The target is a PadR family transcriptional regulator from the TACK group: MSNLKGLPKNTLKYAAGYSPNDIRTRVVKSFLDILILIELKKQHQLSGYDITTFLNEQFGKIISPGTVYATLKSMKNNELLDGNIQDKKTVYTLSSKGQETVSIMMIDFHEQMALFSQKFLTL

The starting design is an 88-residue minibinder: DEEEEEEEEEELFEAFAAILEIGMYMLRFKVEEGYPKLREFDEEIDQAAAEYRKILEGPDGNPEEVRRALLKLLQLLNEAFSIIFKDQ

In silico complex, binder last:
Amino acid sequence: MSNLKGLPKNTLKYAAGYSPNDIRTRVVKSFLDILILIELKKQHQLSGYDITTFLNEQFGKIISPGTVYATLKSMKNNELLDGNIQDKKTVYTLSSKGQETVSIMMIDFHEQMALFSQKFLTL
Amino acid sequence: DEEEEEEEEEELFEAFAAILEIGMYMLRFKVEEGYPKLREFDEEIDQAAAEYRKILEGPDGNPEEVRRALLKLLQLLNEAFSIIFKDQ
Repeated sequence: MSNLKGLPKNTLKYAAGYSPNDIRTRVVKSFLDILILIELKKQHQLSGYDITTFLNEQFGKIISPGTVYATLKSMKNNELLDGNIQDKKTVYTLSSKGQETVSIMMIDFHEQMALFSQKFLTL
Repeated sequence: DEEEEEEEEEELFEAFAAILEIGMYMLRFKVEEGYPKLREFDEEIDQAAAEYRKILEGPDGNPEEVRRALLKLLQLLNEAFSIIFKDQ
């Protein structure tokens, strides 16, 4: 009996027995910074709530808000994004470094994707 | 040990599928940015993703068909990304 794991069909899989440490969650967590950078490039500015909502809509509720805020803090410390107070909340925008970094990180992702395809072909 | 080998394959498929999810998000972003050279890949990727979902939603997916569909998606994404980064 062979079942392909890690591709969610619907919310029942997450309700019935998802694991926060599953491989899919770990992969998405590994790329949170580039995902946030790309969405900021698309939308120009987002709050932490907007970013959490984006991740939930795109990948399901597998990334906690605490993880999102920790990632945003790390990205600010690395100068990839700027934070400004608007209407009593922090909104984020891409810094100049963040704008330049998007392309570099997408190239890196492509290289990792190519490596996975080579490993998959050898199965 | 066959159980350990089967679990490794399932973990690899899980990681592979997650990589595809992220890659599809990035490709859609590049299409929206106005990379018209990607239009044909976008359509091919949509068709391959639909075929994959059809196989997965069937009563019991044939593992070889699932593997082939995932590999096709990955190859299409790799080709699309190569076009994007070759021009840069």

The site is largely helical and hydrophobic. The binder's first helix lies along target residues I23 to K42, and its first and third helices share the target's stretch from M106 to L123. All the structures and binding effects here are computed, not measured. Each design mutates the best binder so far, called the template.

Is the effect of E to M at position 11, I to L at 19 and L to V at 77 positive, negative or null? The original residues touch the target at I23, at F109, M113 and F116, and at M113, respectively. The predicted effect on affinity is null. L19 also reaches target V27 and F31, but the pose shifts and binder N78 loses contacts, perhaps cancelling any gain.

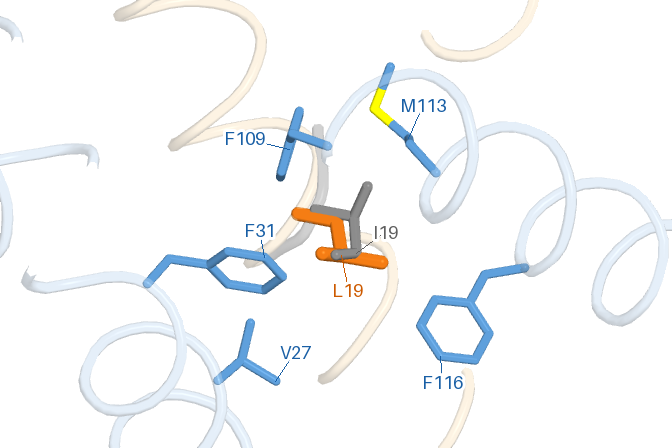
I to L at position 19, old side chain gray and new orange, with target V27, F31, F109, M113 and F116 in blue. Each close-up shows one of several predicted models, with close polar atoms joined by dashes; the discussion ignores those that don't recur across predictions.

How do E to I at position 6, N to S at 78 and F to H at 81 affect the bound state? E6 grazes target M1, N78 hydrogen-bonds to target H110 and S117, and F81 rests against target F109, H110 and M113. The modelled complex is destabilised. S78 loses the hydrogen bonds and H81 keeps only target H110, which probably loosens the third helix.

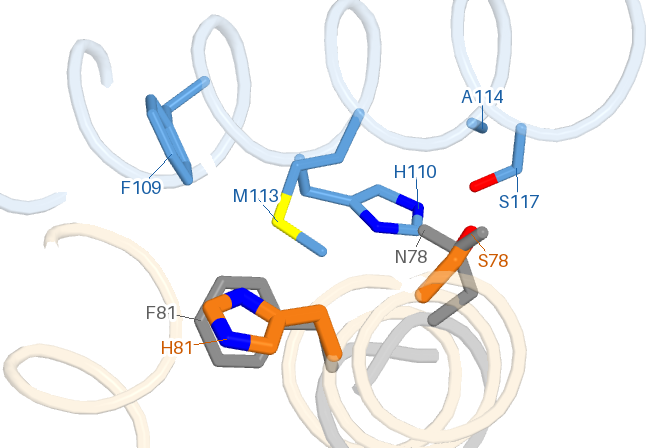
N to S at position 78 and F to H at 81, with target F109, H110, M113 and S117.

What do E to L at position 10 and E to A at 57 do to affinity? The glutamates only brush target N3 and K9, respectively. Predicted affinity holds steady. Neither replacement makes lasting contact, suggesting that both are peripheral.

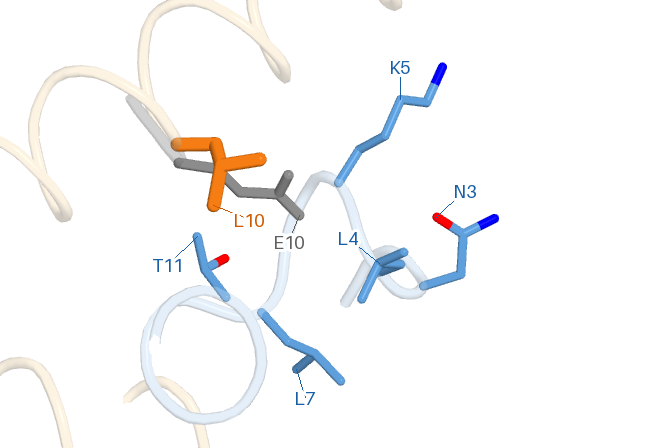
E to L at position 10, with target N3, L4 and L7.

Does L to A at position 12, with E to A at 57, reduce binding? L12 leans on target L123, while E57 skims target K9. No, predicted binding holds. A12 only grazes target F120 and L123, so the leucine's bulk seems dispensable.

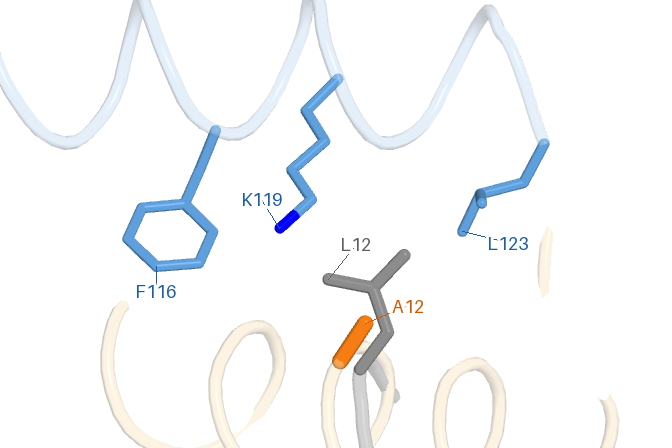
L to A at position 12, with target F116, K119 and L123.

Could I to L at position 19, M to I at 26 and L to V at 74 tighten the hold? I19 meets target F109, M113 and F116, M26 meets target I34, I38, M106 and F109, and L74 meets target M113. No, the predicted hold stays similar. On the target, L19 trades M113 for V27 and F31, I26 lets go of I34, and V74 moves to S117, apparently an even exchange.

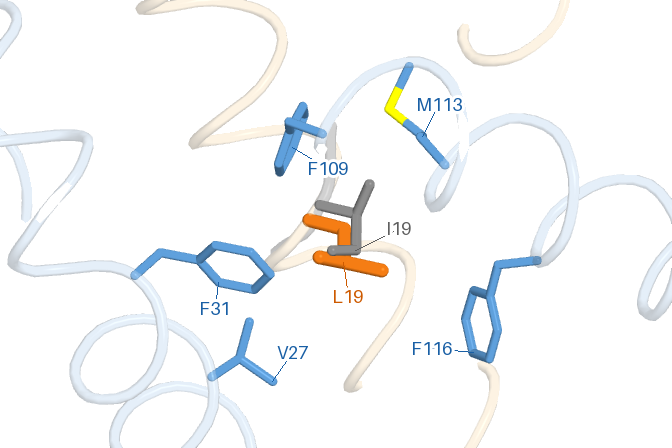
I to L at position 19, among target V27, F31, F109 and F116.

Is the effect of L to A at position 12, F to L at 16 and L to V at 74 positive, negative or null? The old side chains contact target L123, F120 and M113, respectively. The predicted effect is positive, and this becomes the template. In a shifted pose, L16 spans target F116, S117 and F120, A12 meets target F120, and V74 grazes target S117. The smaller residues may let the helix settle differently. Only the mutation at 16 is untried in earlier designs, but it is not tested alone.

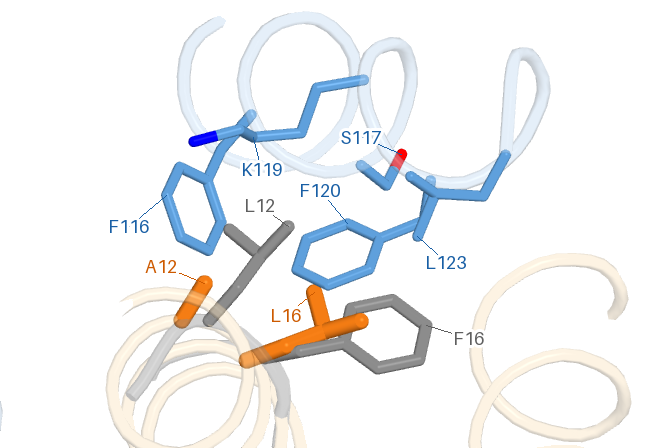
F to L at position 16 and L to A at 12, with target F116, S117, F120 and L123.

How does the bound state respond to E to I at position 9 and M to I at 26? E9 brushes target L123, and M26 sits among target I34, I38, M106 and F109. It is predicted to be stabilised, and both mutations carry forward. I9 has no stable partner and I26 loses target I34, so the contacts don't explain the gain.

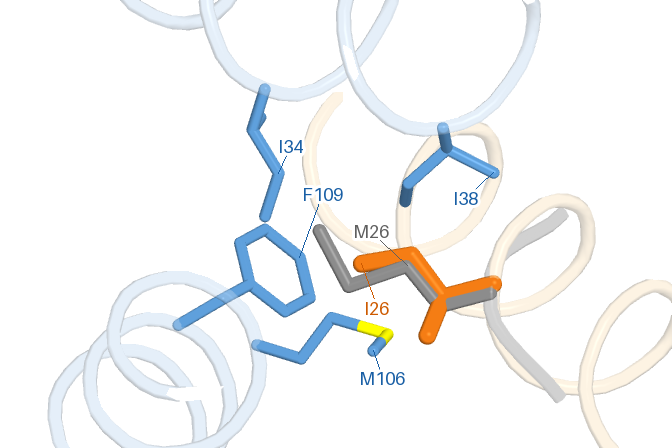
M to I at position 26, with target I34, I38, M106 and F109.

What happens to affinity with I to M at position 19 and G to S at 61? I19 lies against target F109, M113 and F116, while G61, in a loop, has no lasting target contact. Predicted affinity rises, and both join the template. M19 keeps those partners and adds target F31 and Q112, while S61 stays unengaged. Long, flexible methionine may fill this hydrophobic patch better, though the two mutations are never separated.

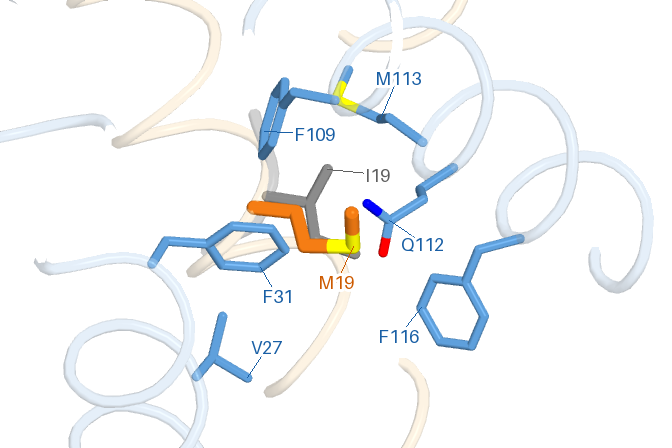
I to M at position 19, with target F31, F109, Q112, M113 and F116.

Do E to K at position 2, E to L at 11 and E to A at 57 reduce binding? E2 has no steady partner, E11 touches target I23, and E57 grazes target T11. No, computed binding is about the same. L11 only skims target I23 and the others make no lasting contact, so little seems to depend on these glutamates.

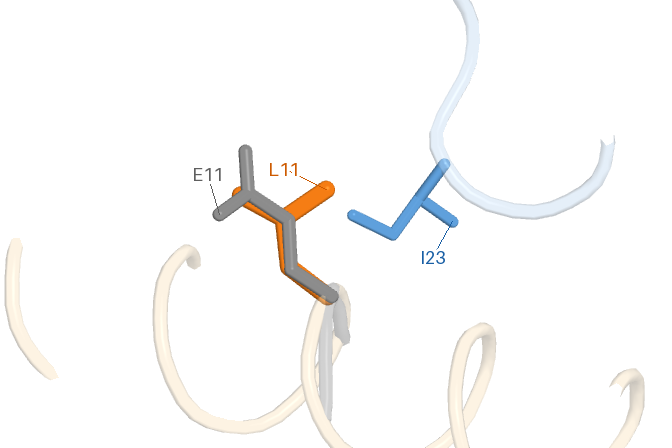
E to L at position 11, beside target I23.

Could A to I at position 18, E to A at 57 and N to D at 78 give a tighter hold? A18 faces target R24 and V27, E57 brushes target T11, and N78 touches target A114 and hydrogen-bonds to target S117. No, the predicted hold is looser. The pose shifts, I18 keeps the same neighbours, and D78 bonds to target H110 instead. Crowding at 18 or the new charge and lost bond at 78 could be responsible.

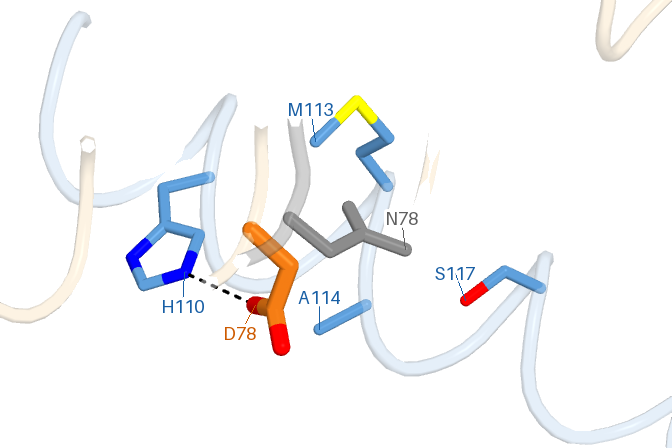
N to D at position 78, with target H110, A114 and S117.

Are Y to I at position 25 and G to D at 58 together positive, negative or null for affinity? Y25 contacts target L35, I38, F54 and Q58 and hydrogen-bonds to target E39, while binder G58 has no steady partner. The prediction is null. I25 gives up the hydrogen bonds and sits against target L35, Q58 and F59, so hydrophobic packing may suffice here.

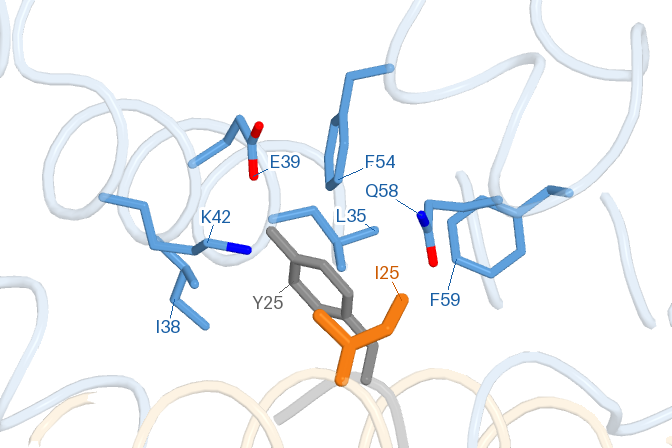
Y to I at position 25, with target L35, E39, Q58 and F59.

What is the impact of L to S at position 16 and D to Q at 46 on the bound state? L16 nestles against target F116, S117 and F120, while D46 skims target S2, N3 and L4. The modelled complex is greatly destabilised. Q46 engages target L4, but S16 scarcely reaches the two phenylalanines. A small polar side chain probably leaves their rings poorly covered.

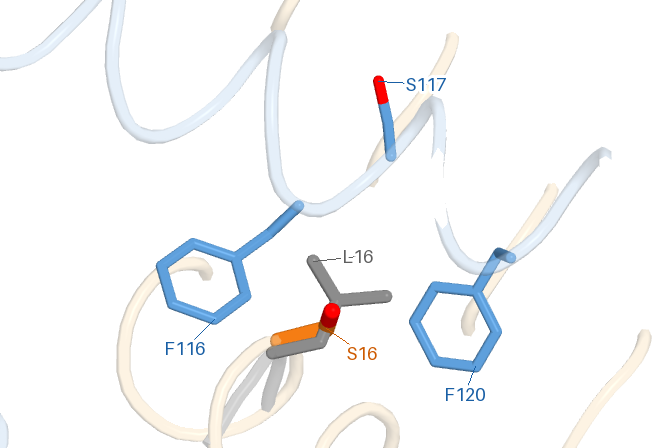
L to S at position 16, with target F116, S117 and F120.

What do E to D at position 21, D to Y at 42 and L to A at 56 do to affinity? E21 touches target K13 and forms a salt bridge with target R24, while D42 and L56 meet target S2 and Y14, respectively. Nothing meaningful is predicted. Y42 finds target M1 and A56 leaves target Y14, while D21 preserves the salt bridge, which may be why shortening it is tolerated.

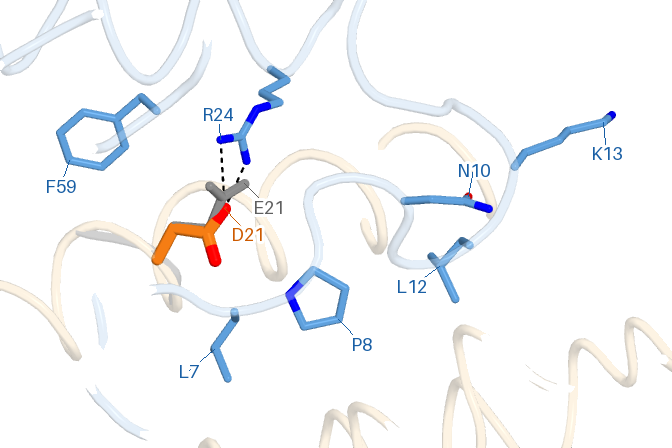
E to D at position 21, with target K13, R24 and F59.

Do L to K at position 71 and F to E at 85 reduce binding? L71 touches target F120, and F85 covers target M106, I107 and H110. Yes, predicted binding falls. In a shifted pose, K71 moves to target L121, and E85 hydrogen-bonds to target H110 but loses target M106. Charged groups likely suit these mostly nonpolar surfaces poorly.

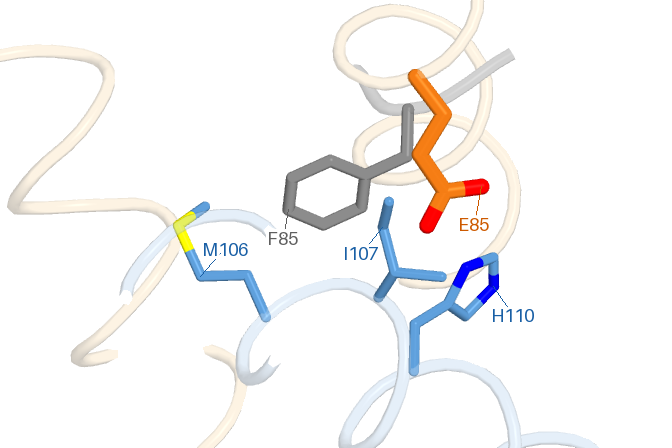
F to E at position 85, with target M106, I107 and H110.

Could R to Y at position 28, E to D at 32 and L to R at 56 strengthen the hold? R28 and E32 touch target K5, E32 also pairs with target K42, and L56 meets target Y14. No, the modelled hold stays similar. None of the replacements keeps a steady contact, suggesting that these interactions, salt bridge included, are expendable.

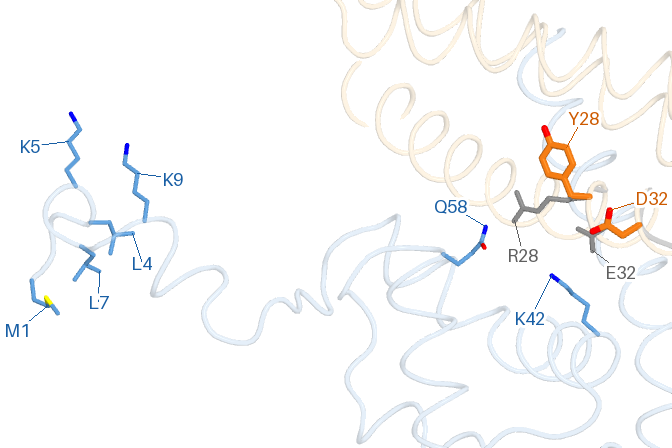
R to Y at position 28 and E to D at 32, with target K5 and K42.

Is the effect of E to M at position 14, L to F at 16 and Y to N at 52 positive, negative or null? E14 touches target I23, L16 meets target F116, S117 and F120, and Y52 rests on target L12 and hydrogen-bonds to its backbone. The predicted effect is strongly negative. M14 barely reaches its partner and N52 disengages. F16 keeps leucine's partners, but the pose shifts. The lost tyrosine contacts and added bulk at 16 may both contribute.

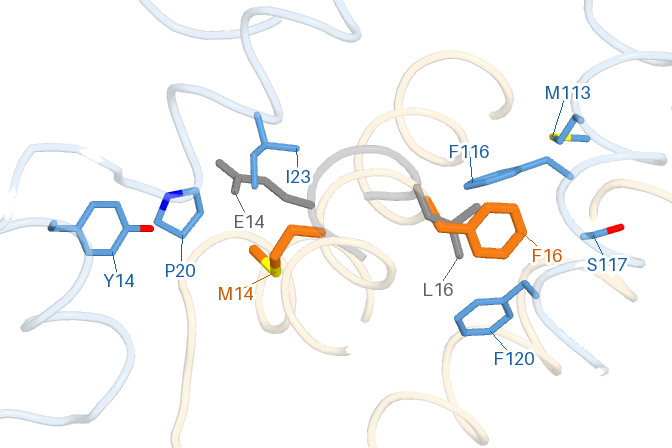
L to F at position 16 and E to M at 14, with target I23, F116, S117 and F120.

The best design is the template carrying I9, A12, L16, M19, I26, S61 and V74, predicted to bind far better than the start, with a confidently modelled interface: DEEEEEEEIEEAFEALAAMLEIGMYILRFKVEEGYPKLREFDEEIDQAAAEYRKILEGPDSNPEEVRRALLKLVQLLNEAFSIIFKDQ

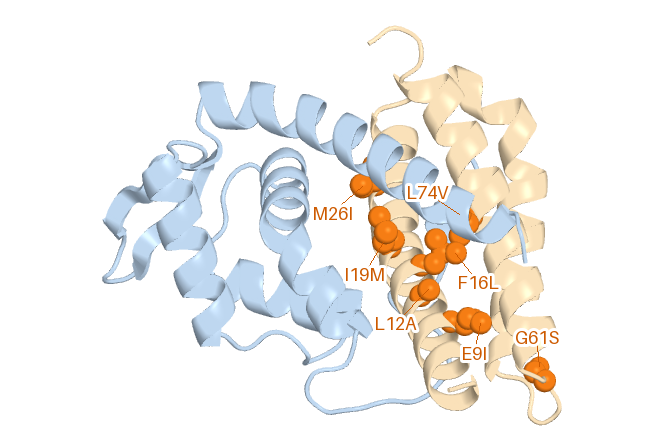
The final complex, target pale blue and binder pale orange, with side chains that differ from the start as orange spheres.

The predictions favor a hydrophobic first helix fitted to the target's aromatic residues: leucine at binder position 16 against target F116 and F120, flexible methionine at 19 reaching target F31 and F109, and small residues at 12 and 18. On the third helix, they favor asparagine at 78 bonding to target S117, and phenylalanines at 81 and 85 around target H110. Tyrosine at binder position 52 also looks worth keeping. Since the mutations come in groups, each of these assignments is an inference.

There appears to be more freedom at binder positions 11, 25, 28, 32, 56 and 57. The changes to avoid are those seen in designs with weaker predicted binding: a small polar residue at 16, serine or aspartate at 78, and polar or charged replacements for the hydrophobic side chains at 71, 81 and 85.